# Side-chain edits in a minibinder against ribonuclease P protein component 1

The starting design is a 93-residue minibinder, modelled with helices 1 and 4 against archaeal ribonuclease P protein component 1. All structures and outcomes here are computed predictions, untested by experiment.

Target sequence: MSDEIHMPWLARSITVLESSDPTLVGLSGTILNETRRTIHVQTGEGEVRLAKNVITFTIDSGDSIDGSTVTQRPEDRINRRYRRD

Starting design: SEEEEYERQFENLFLQMDNFLLMLEEYLRMEKYRRRLEKVMSEKEAKKVTRRMERIKNSSLSPKEKLRRLEALYREKSPKMARIMEVIKEIDQ

Here is the predicted structure of the unmutated complex.
């Protein structure tokens, strides 16, 4: 159904739909980097580092993603065929 | 140490950019996507970006300077990377 969780996220747009930190709801911007536990985003206000496990978000206009289900390193999340090992 | 942290950040960004370029290479092999995607970033340009990334990695620069250079390359190419994802999504609709 949704294969966004297996694609690279670099340079794509993120929008936060829900969060335990209400100041994050509605935050959007361009993904600058990803780590196992975080997504780094360029917003109109500057760079923000988001903890995956406290947000539900979309990539571009895709399906909602529960951030707690994607707390892997990018190389472990991304489909094997898109990795140079 | 501080150097180890820069090395880790470099390797992480390098890996993500490299994964993106591999994904693009896969999409460029698919008839459905090739004509539109090649106009955004051709296989030749993608290979050139890969070579630039490798030169930074293999240079004698400090880990901090390597990271700075890779970040600059990423920022230079990120508009095309974003456009690539838009095109893929348009085709998949």
């Amino acid at each position: 159904m949704s294969d966004e969780i297996h694609m690279p996220w670099l340079a794509r747009s993120i929008t936060v739909l829900e969060s335990s930190d209400p100041t994050l709801v509605g935050l959007s911007g361009t993904i600058l980097n990803e780590t196992r536990r975080t997504i780094h985003v360029q917003t109109g206000e500057g760079e923000v580092r988001l903890a995956k496990n406290v947000i539900t978000f979309t990539i571009d206009s895709g399906d909602s993603i529960d951030g707690s289900t994607v707390t892997q390193r990018p190389e472990d999340r991304i489909n094997r065929r898109y990795r140079r090992d | 140490s501080e150097e180890e942290e820069y090395e880790r950040q470099f390797e992480n960004l390098f890996l993500q950019m490299d994964n993106f370029l591999l994904m693009l290479e896969e999409y460029l092999r698919m008839e459905k996507y090739r004509r539109r995607l090649e106009k955004v970033m051709s296989e030749k340009e993608a290979k050139k970006v890969t070579r630039r990334m490798e030169r930074i990695k293999n240079s004698s620069l400090s880990p901090k300077e390597k990271l700075r250079r890779l970040e600059a390359l990423y920022r230079e190419k990120s508009p095309k990377m974003a456009r690539i994802m838009e095109v893929i999504k348009e085709i998949d609709q």

On binder helix 1, Asn12 and Gln16 hydrogen-bond to target Asn33 and the Glu34 backbone. Binder Asp18 forms a salt bridge with target Arg84, while binder Leu22 lies against target Tyr82, Arg83 and Arg84. Helix 4 covers target Leu10, Ala11, Arg12 and Leu32. Each design edits the incumbent, the best design so far.

## 1. D18A

Benchmarked against the incumbent, the D18A variant ranks far lower for predicted binding. Alanine removes the carboxylate that pairs with target Arg84, and the binder can no longer be placed reliably. The lost salt bridge is a likely cause.

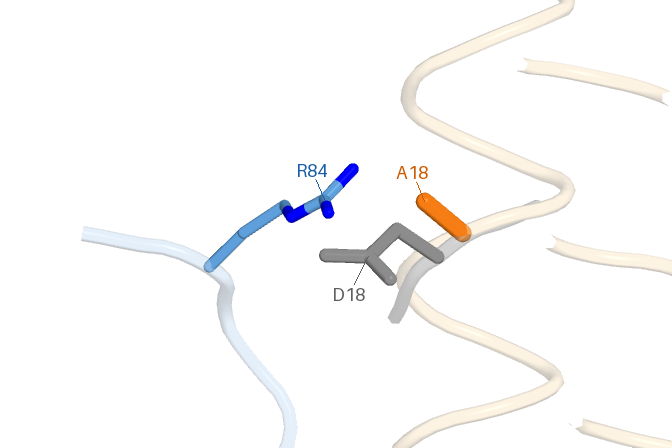
D18A near target Arg84, with the old side chain gray, the new one orange and the target's residues blue. Dashes in these pictures mark polar contacts in a single prediction; a bond that most other predictions lack is treated as absent in the text.

## 2. D18E

With D18E, predicted binding deteriorates sharply versus the incumbent. Glutamate keeps the charge that attracts target Arg84, yet no dependable binding arrangement emerges. Its extra methylene may put that charge in an unsuitable place.

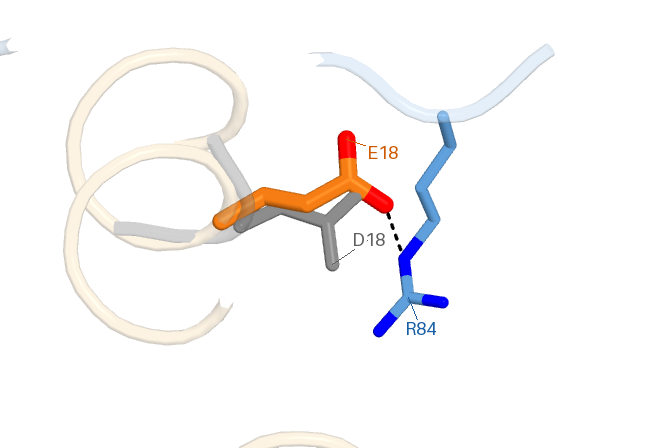
D18E beside target Arg84.

## 3. A82L

Modelled engagement of the target by the A82L variant wanes greatly. Binder Ala82 on helix 4 rests against target Ala11, whereas leucine leaves the complex uncertain. There may be too little room for a branched side chain.

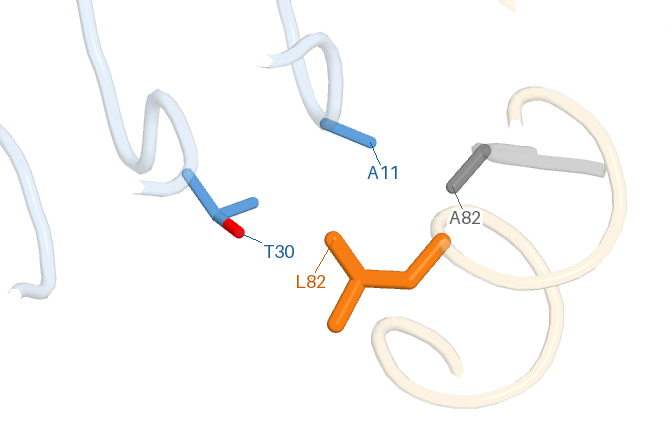
A82L with target Ala11 and Thr30.

## 4. L15F

The L15F form is predicted to grip the target far less tightly. On helix 1, leucine touches target Glu75, and phenylalanine also reaches Pro74 and Arg83. However, binder Asn19 loses target Arg83 and binder Tyr27 loses target Met7, suggesting that the ring disturbs how the helix sits.

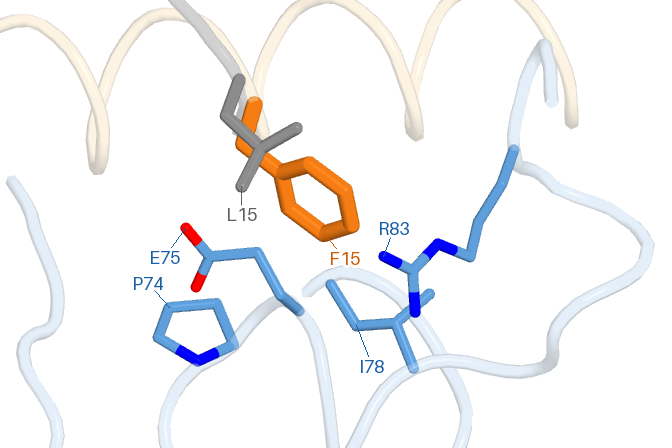
L15F among target Pro74, Glu75, Ile78 and Arg83.

## 5. L22Y

Swapped into the incumbent, L22Y severely impairs predicted binding. Leucine fits against target Tyr82, Arg83 and Arg84, but tyrosine yields no trustworthy placement. Its larger, rigid ring may crowd this loop.

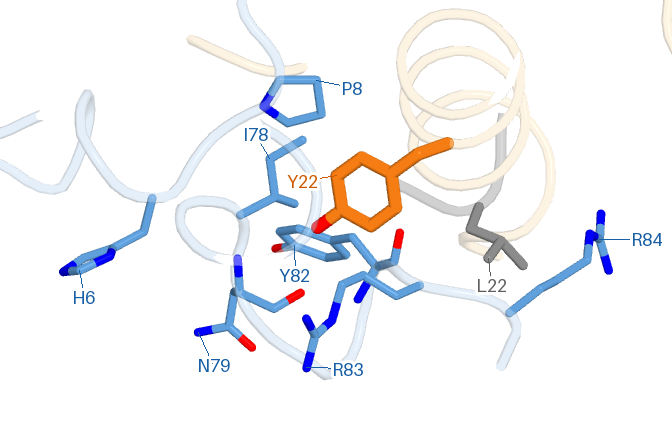
L22Y overlaid on the earlier design's pose, near target Tyr82, Arg83 and Arg84.

## 6. N19S

The computed verdict on N19S is stabilizing for binding. Asparagine on helix 1 lies against target Ile78 and Arg83. Serine keeps Ile78, meets Tyr82 and hydrogen-bonds to its backbone, while binder Leu15 gains contact with target Pro74. The short hydroxyl side chain seems better matched to the loop's backbone. N19S is carried forward.

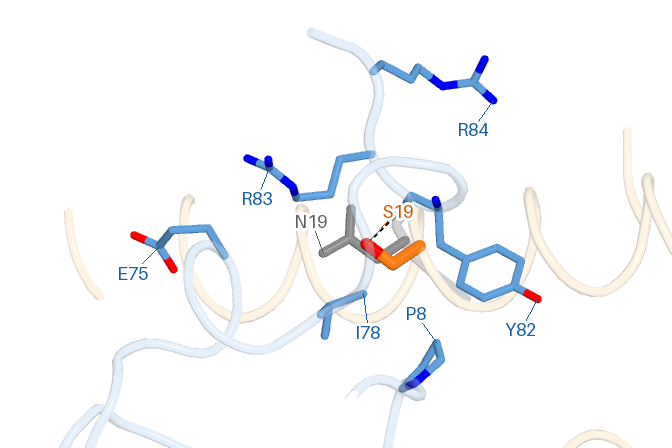
N19S with target Ile78, Tyr82 and Arg83.

## 7. K89N

Against the new incumbent, the K89N variant ranks far lower for predicted binding. In the incumbent, Lys89 on helix 4 hydrogen-bonds to target Ser61; with asparagine, the binder's position is unresolved. A shorter, neutral side chain may fail to reach this loop.

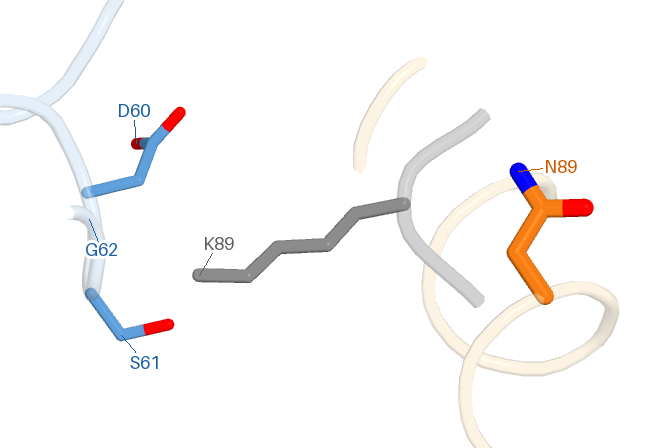
K89N overlaid on the earlier design's pose, beside target Asp60, Ser61 and Gly62.

## 8. D18S

With D18S, computed binding deteriorates steeply. Binder Asp18 lies along target Arg84 and pairs with its charge, while the serine variant has no well-defined complex. A neutral hydroxyl apparently cannot stand in for the carboxylate.

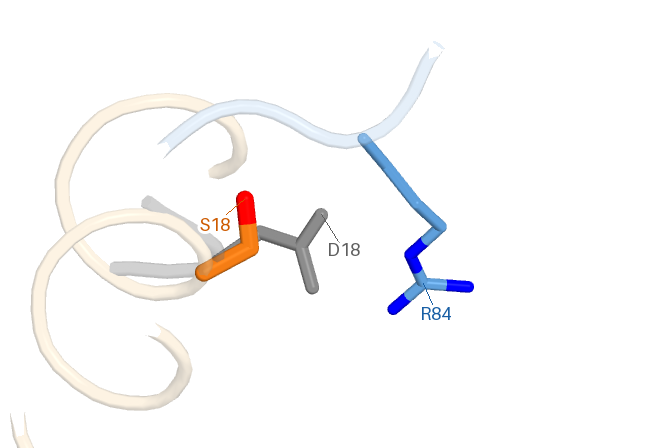
D18S beside target Arg84.

## 9. N12L

Predicted engagement by the N12L variant falls off sharply. Leucine gives up asparagine's hydrogen bonds to target Asn33 and the Glu34 backbone, touching Pro74 instead. That nonpolar contact seems a poor exchange for bonding to the strand.

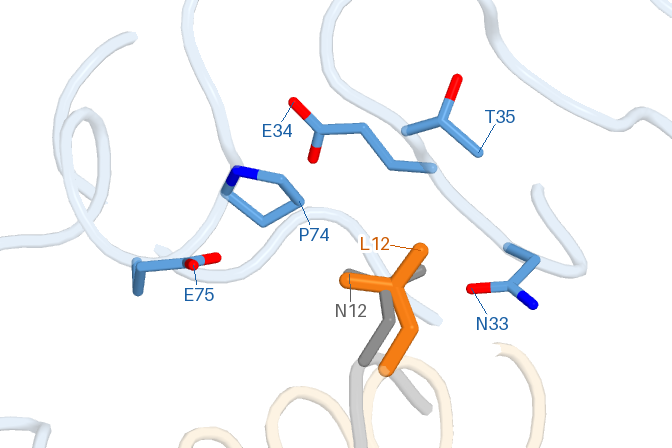
N12L with target Asn33, Glu34 and Pro74.

## 10. D18A

The D18A form, now carrying Ser19, is expected to hold the target far less tightly than the incumbent. The salt bridge to target Arg84 disappears, and alanine finds no lasting partner. Binder Asn12 also loses its hydrogen bond to target Asn33, so the disruption may extend along helix 1.

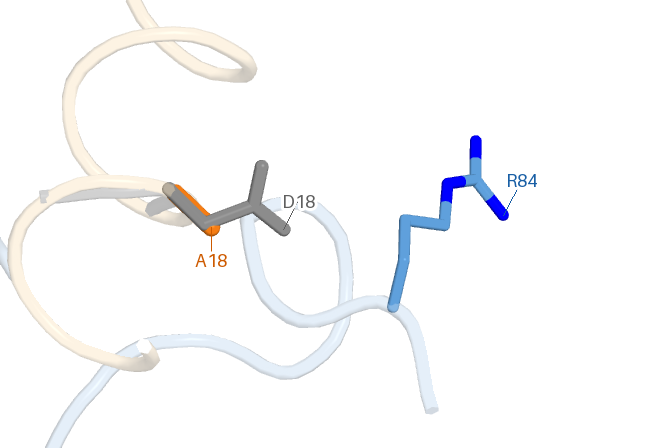
D18A near target Arg84.

## 11. L22D

Introduced into the incumbent, L22D greatly impairs modelled binding. Leucine's fit against target Tyr82, Arg83 and Arg84 gives way to an uncertain complex. Although arginines might attract aspartate, this position probably needs nonpolar packing against the loop more than it needs charge.

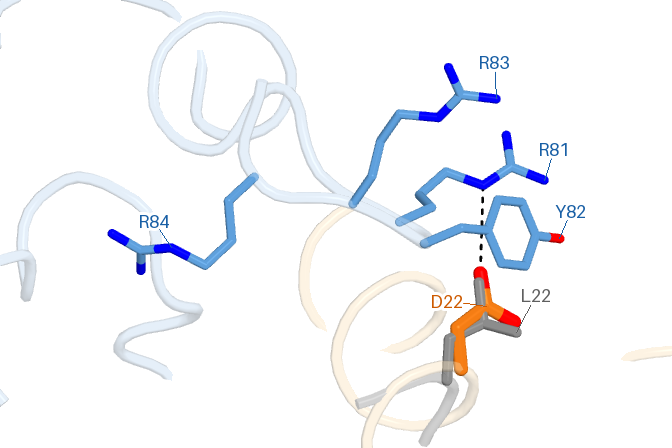
L22D among target Arg81, Tyr82, Arg83 and Arg84.

## 12. N12I

For N12I, the predicted verdict is strongly destabilizing for binding. Where asparagine hydrogen-bonds to target Asn33 and Glu34, isoleucine only grazes them and Thr35. As with leucine, the missing amide is the likely explanation.

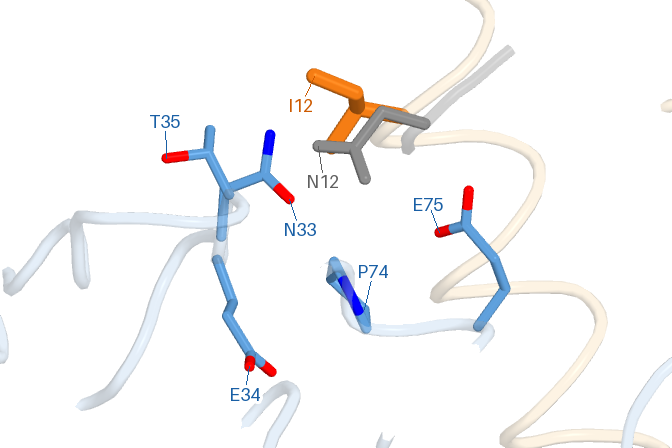
N12I with target Asn33, Glu34 and Thr35.

## 13. D18K

Compared with the incumbent, the D18K variant ranks far lower for computed binding. Lysine replaces the salt-bridge partner of target Arg84 with a like charge, and no credible placement results. Repulsion may add to the cost of losing aspartate.

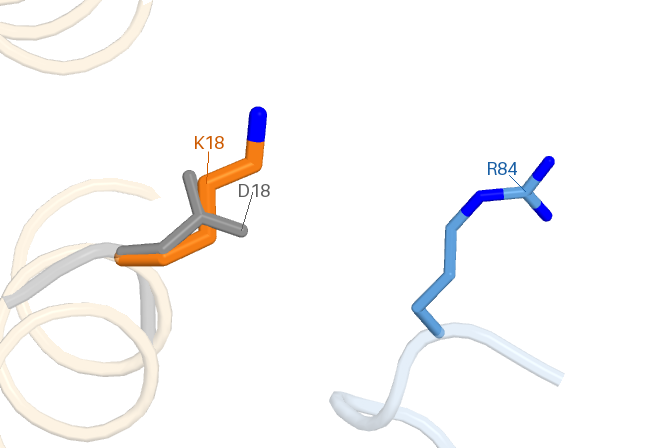
D18K beside target Arg84.

## 14. L15R

With L15R, predicted binding improves over the incumbent. Leucine contacts target Pro74 and Glu75, while arginine lies against Glu75 alone. A flexible, positive side chain plausibly suits this acidic neighbour, although no salt bridge between them appears in this model. L15R is kept alongside N19S.

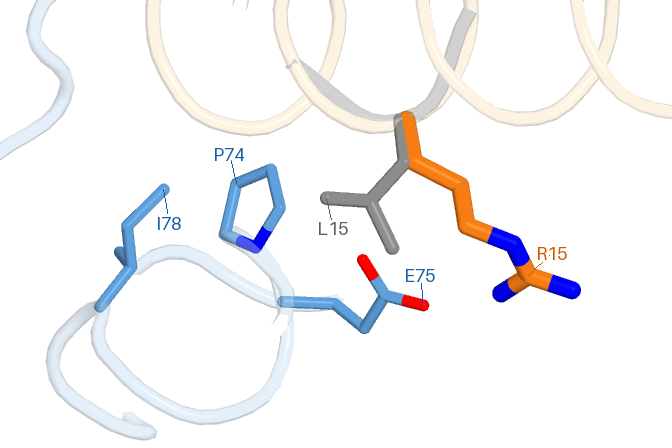
L15R with target Pro74, Glu75 and Ile78.

## 15. D18F

Modelled engagement by the D18F variant wanes drastically. Phenylalanine cannot reproduce aspartate's salt bridge with target Arg84, and the binding geometry becomes unclear. Aromatic rings can stack on arginine, but nothing suggests such compensation here.

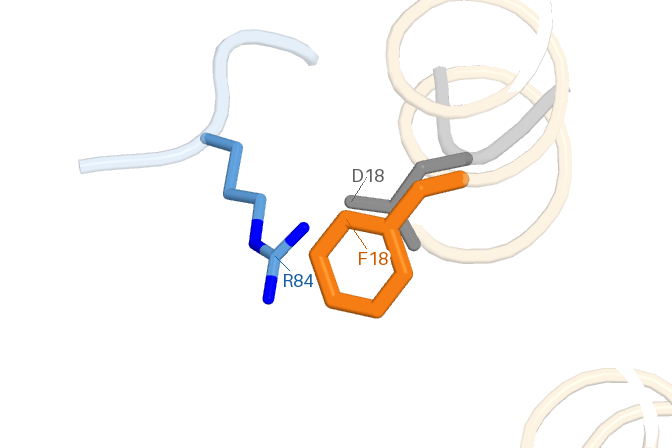
D18F beside target Arg84.

## 16. S78I

The S78I form is predicted to grip the target far more tightly. Binder Ser78 on helix 4 only brushes target Ala11, whereas isoleucine settles against Ala11 and Thr30, probably filling spare space over the strands. Binder Arg75 also gains contact with target Leu32, although binder Tyr27 and Tyr74 lose their packing against target Met7 and Ala11, respectively. S78I joins the incumbent.

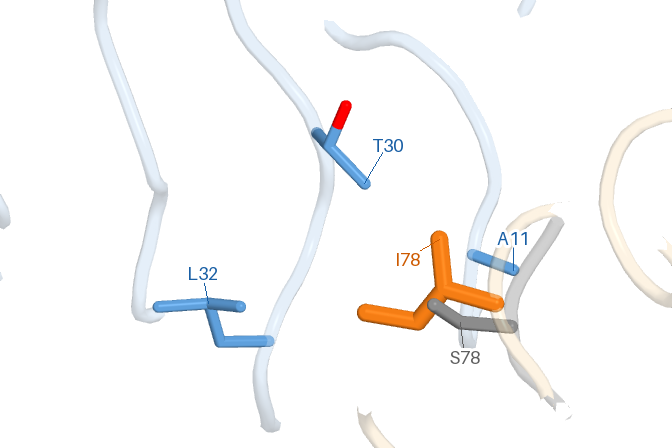
S78I with target Ala11, Thr30 and Leu32.

## 17. K89Y

Swapped into the incumbent, K89Y leaves predicted binding about the same. Lysine here hydrogen-bonds to the backbone of target Asp60. Tyrosine instead hydrogen-bonds to target Glu4 and Arg12 and rests against Arg12 and Asp60. The exchange appears roughly even, and the binder keeps Lys89.

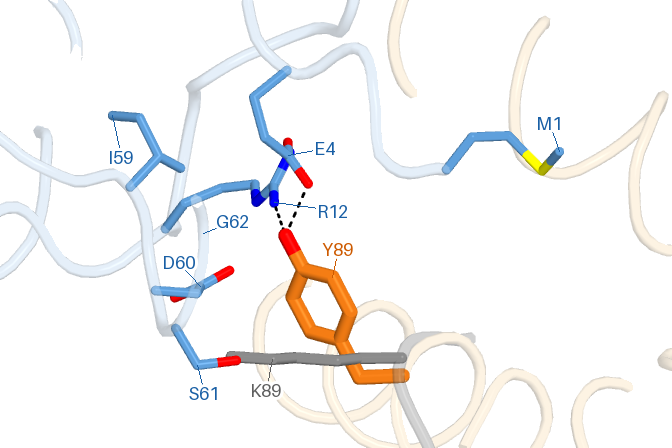
K89Y with target Glu4, Arg12 and Asp60.

## Final design

The best design combines N19S, L15R and S78I and ranks far above the start for predicted binding.

Final sequence: SEEEEYERQFENLFRQMDSFLLMLEEYLRMEKYRRRLEKVMSEKEAKKVTRRMERIKNSSLSPKEKLRRLEALYREKIPKMARIMEVIKEIDQ

Its interface is modelled with confidence and includes salt bridges from binder Arg15 to target Glu75 and from binder Glu26 to target Arg81.

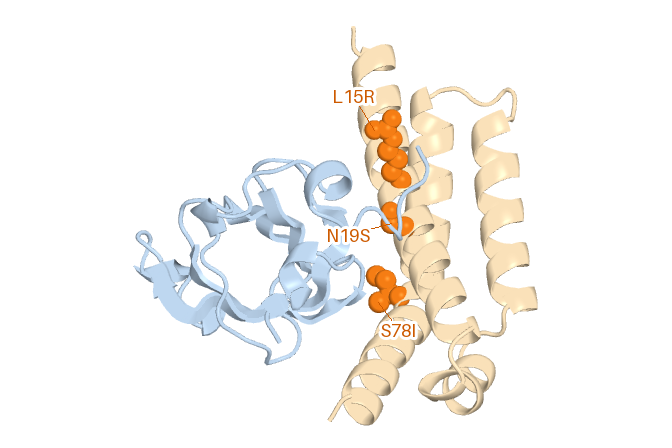
The final complex, with the target pale blue, the binder pale orange and side chains that differ from the start as orange spheres.

## What this target wants from a binder

On binder helix 1, the predictions favor closely matched polar groups: Asn12 for target Asn33 and the Glu34 backbone, Arg15 beside target Glu75, Asp18 opposite target Arg84, and Ser19 at the backbone of target Tyr82. Both charge and length seem to matter at position 18, since even glutamate fares poorly. Binder Leu22 supplies aliphatic packing against the target's terminal loop.

On binder helix 4, they favor hydrophobic Ile78 over target Ala11 and Thr30, a small residue at 82, and a long hydrogen-bonding side chain at 89, either lysine or tyrosine. Binder Gln16, Met23, Tyr74 and Met81 also line the interface, but no edit tests them.

The predictions disfavor replacing the binder's Asp18, placing aliphatic residues at 12, adding aromatic bulk at 15 or 22, putting aspartate at 22, enlarging 82 to leucine and shortening 89 to asparagine.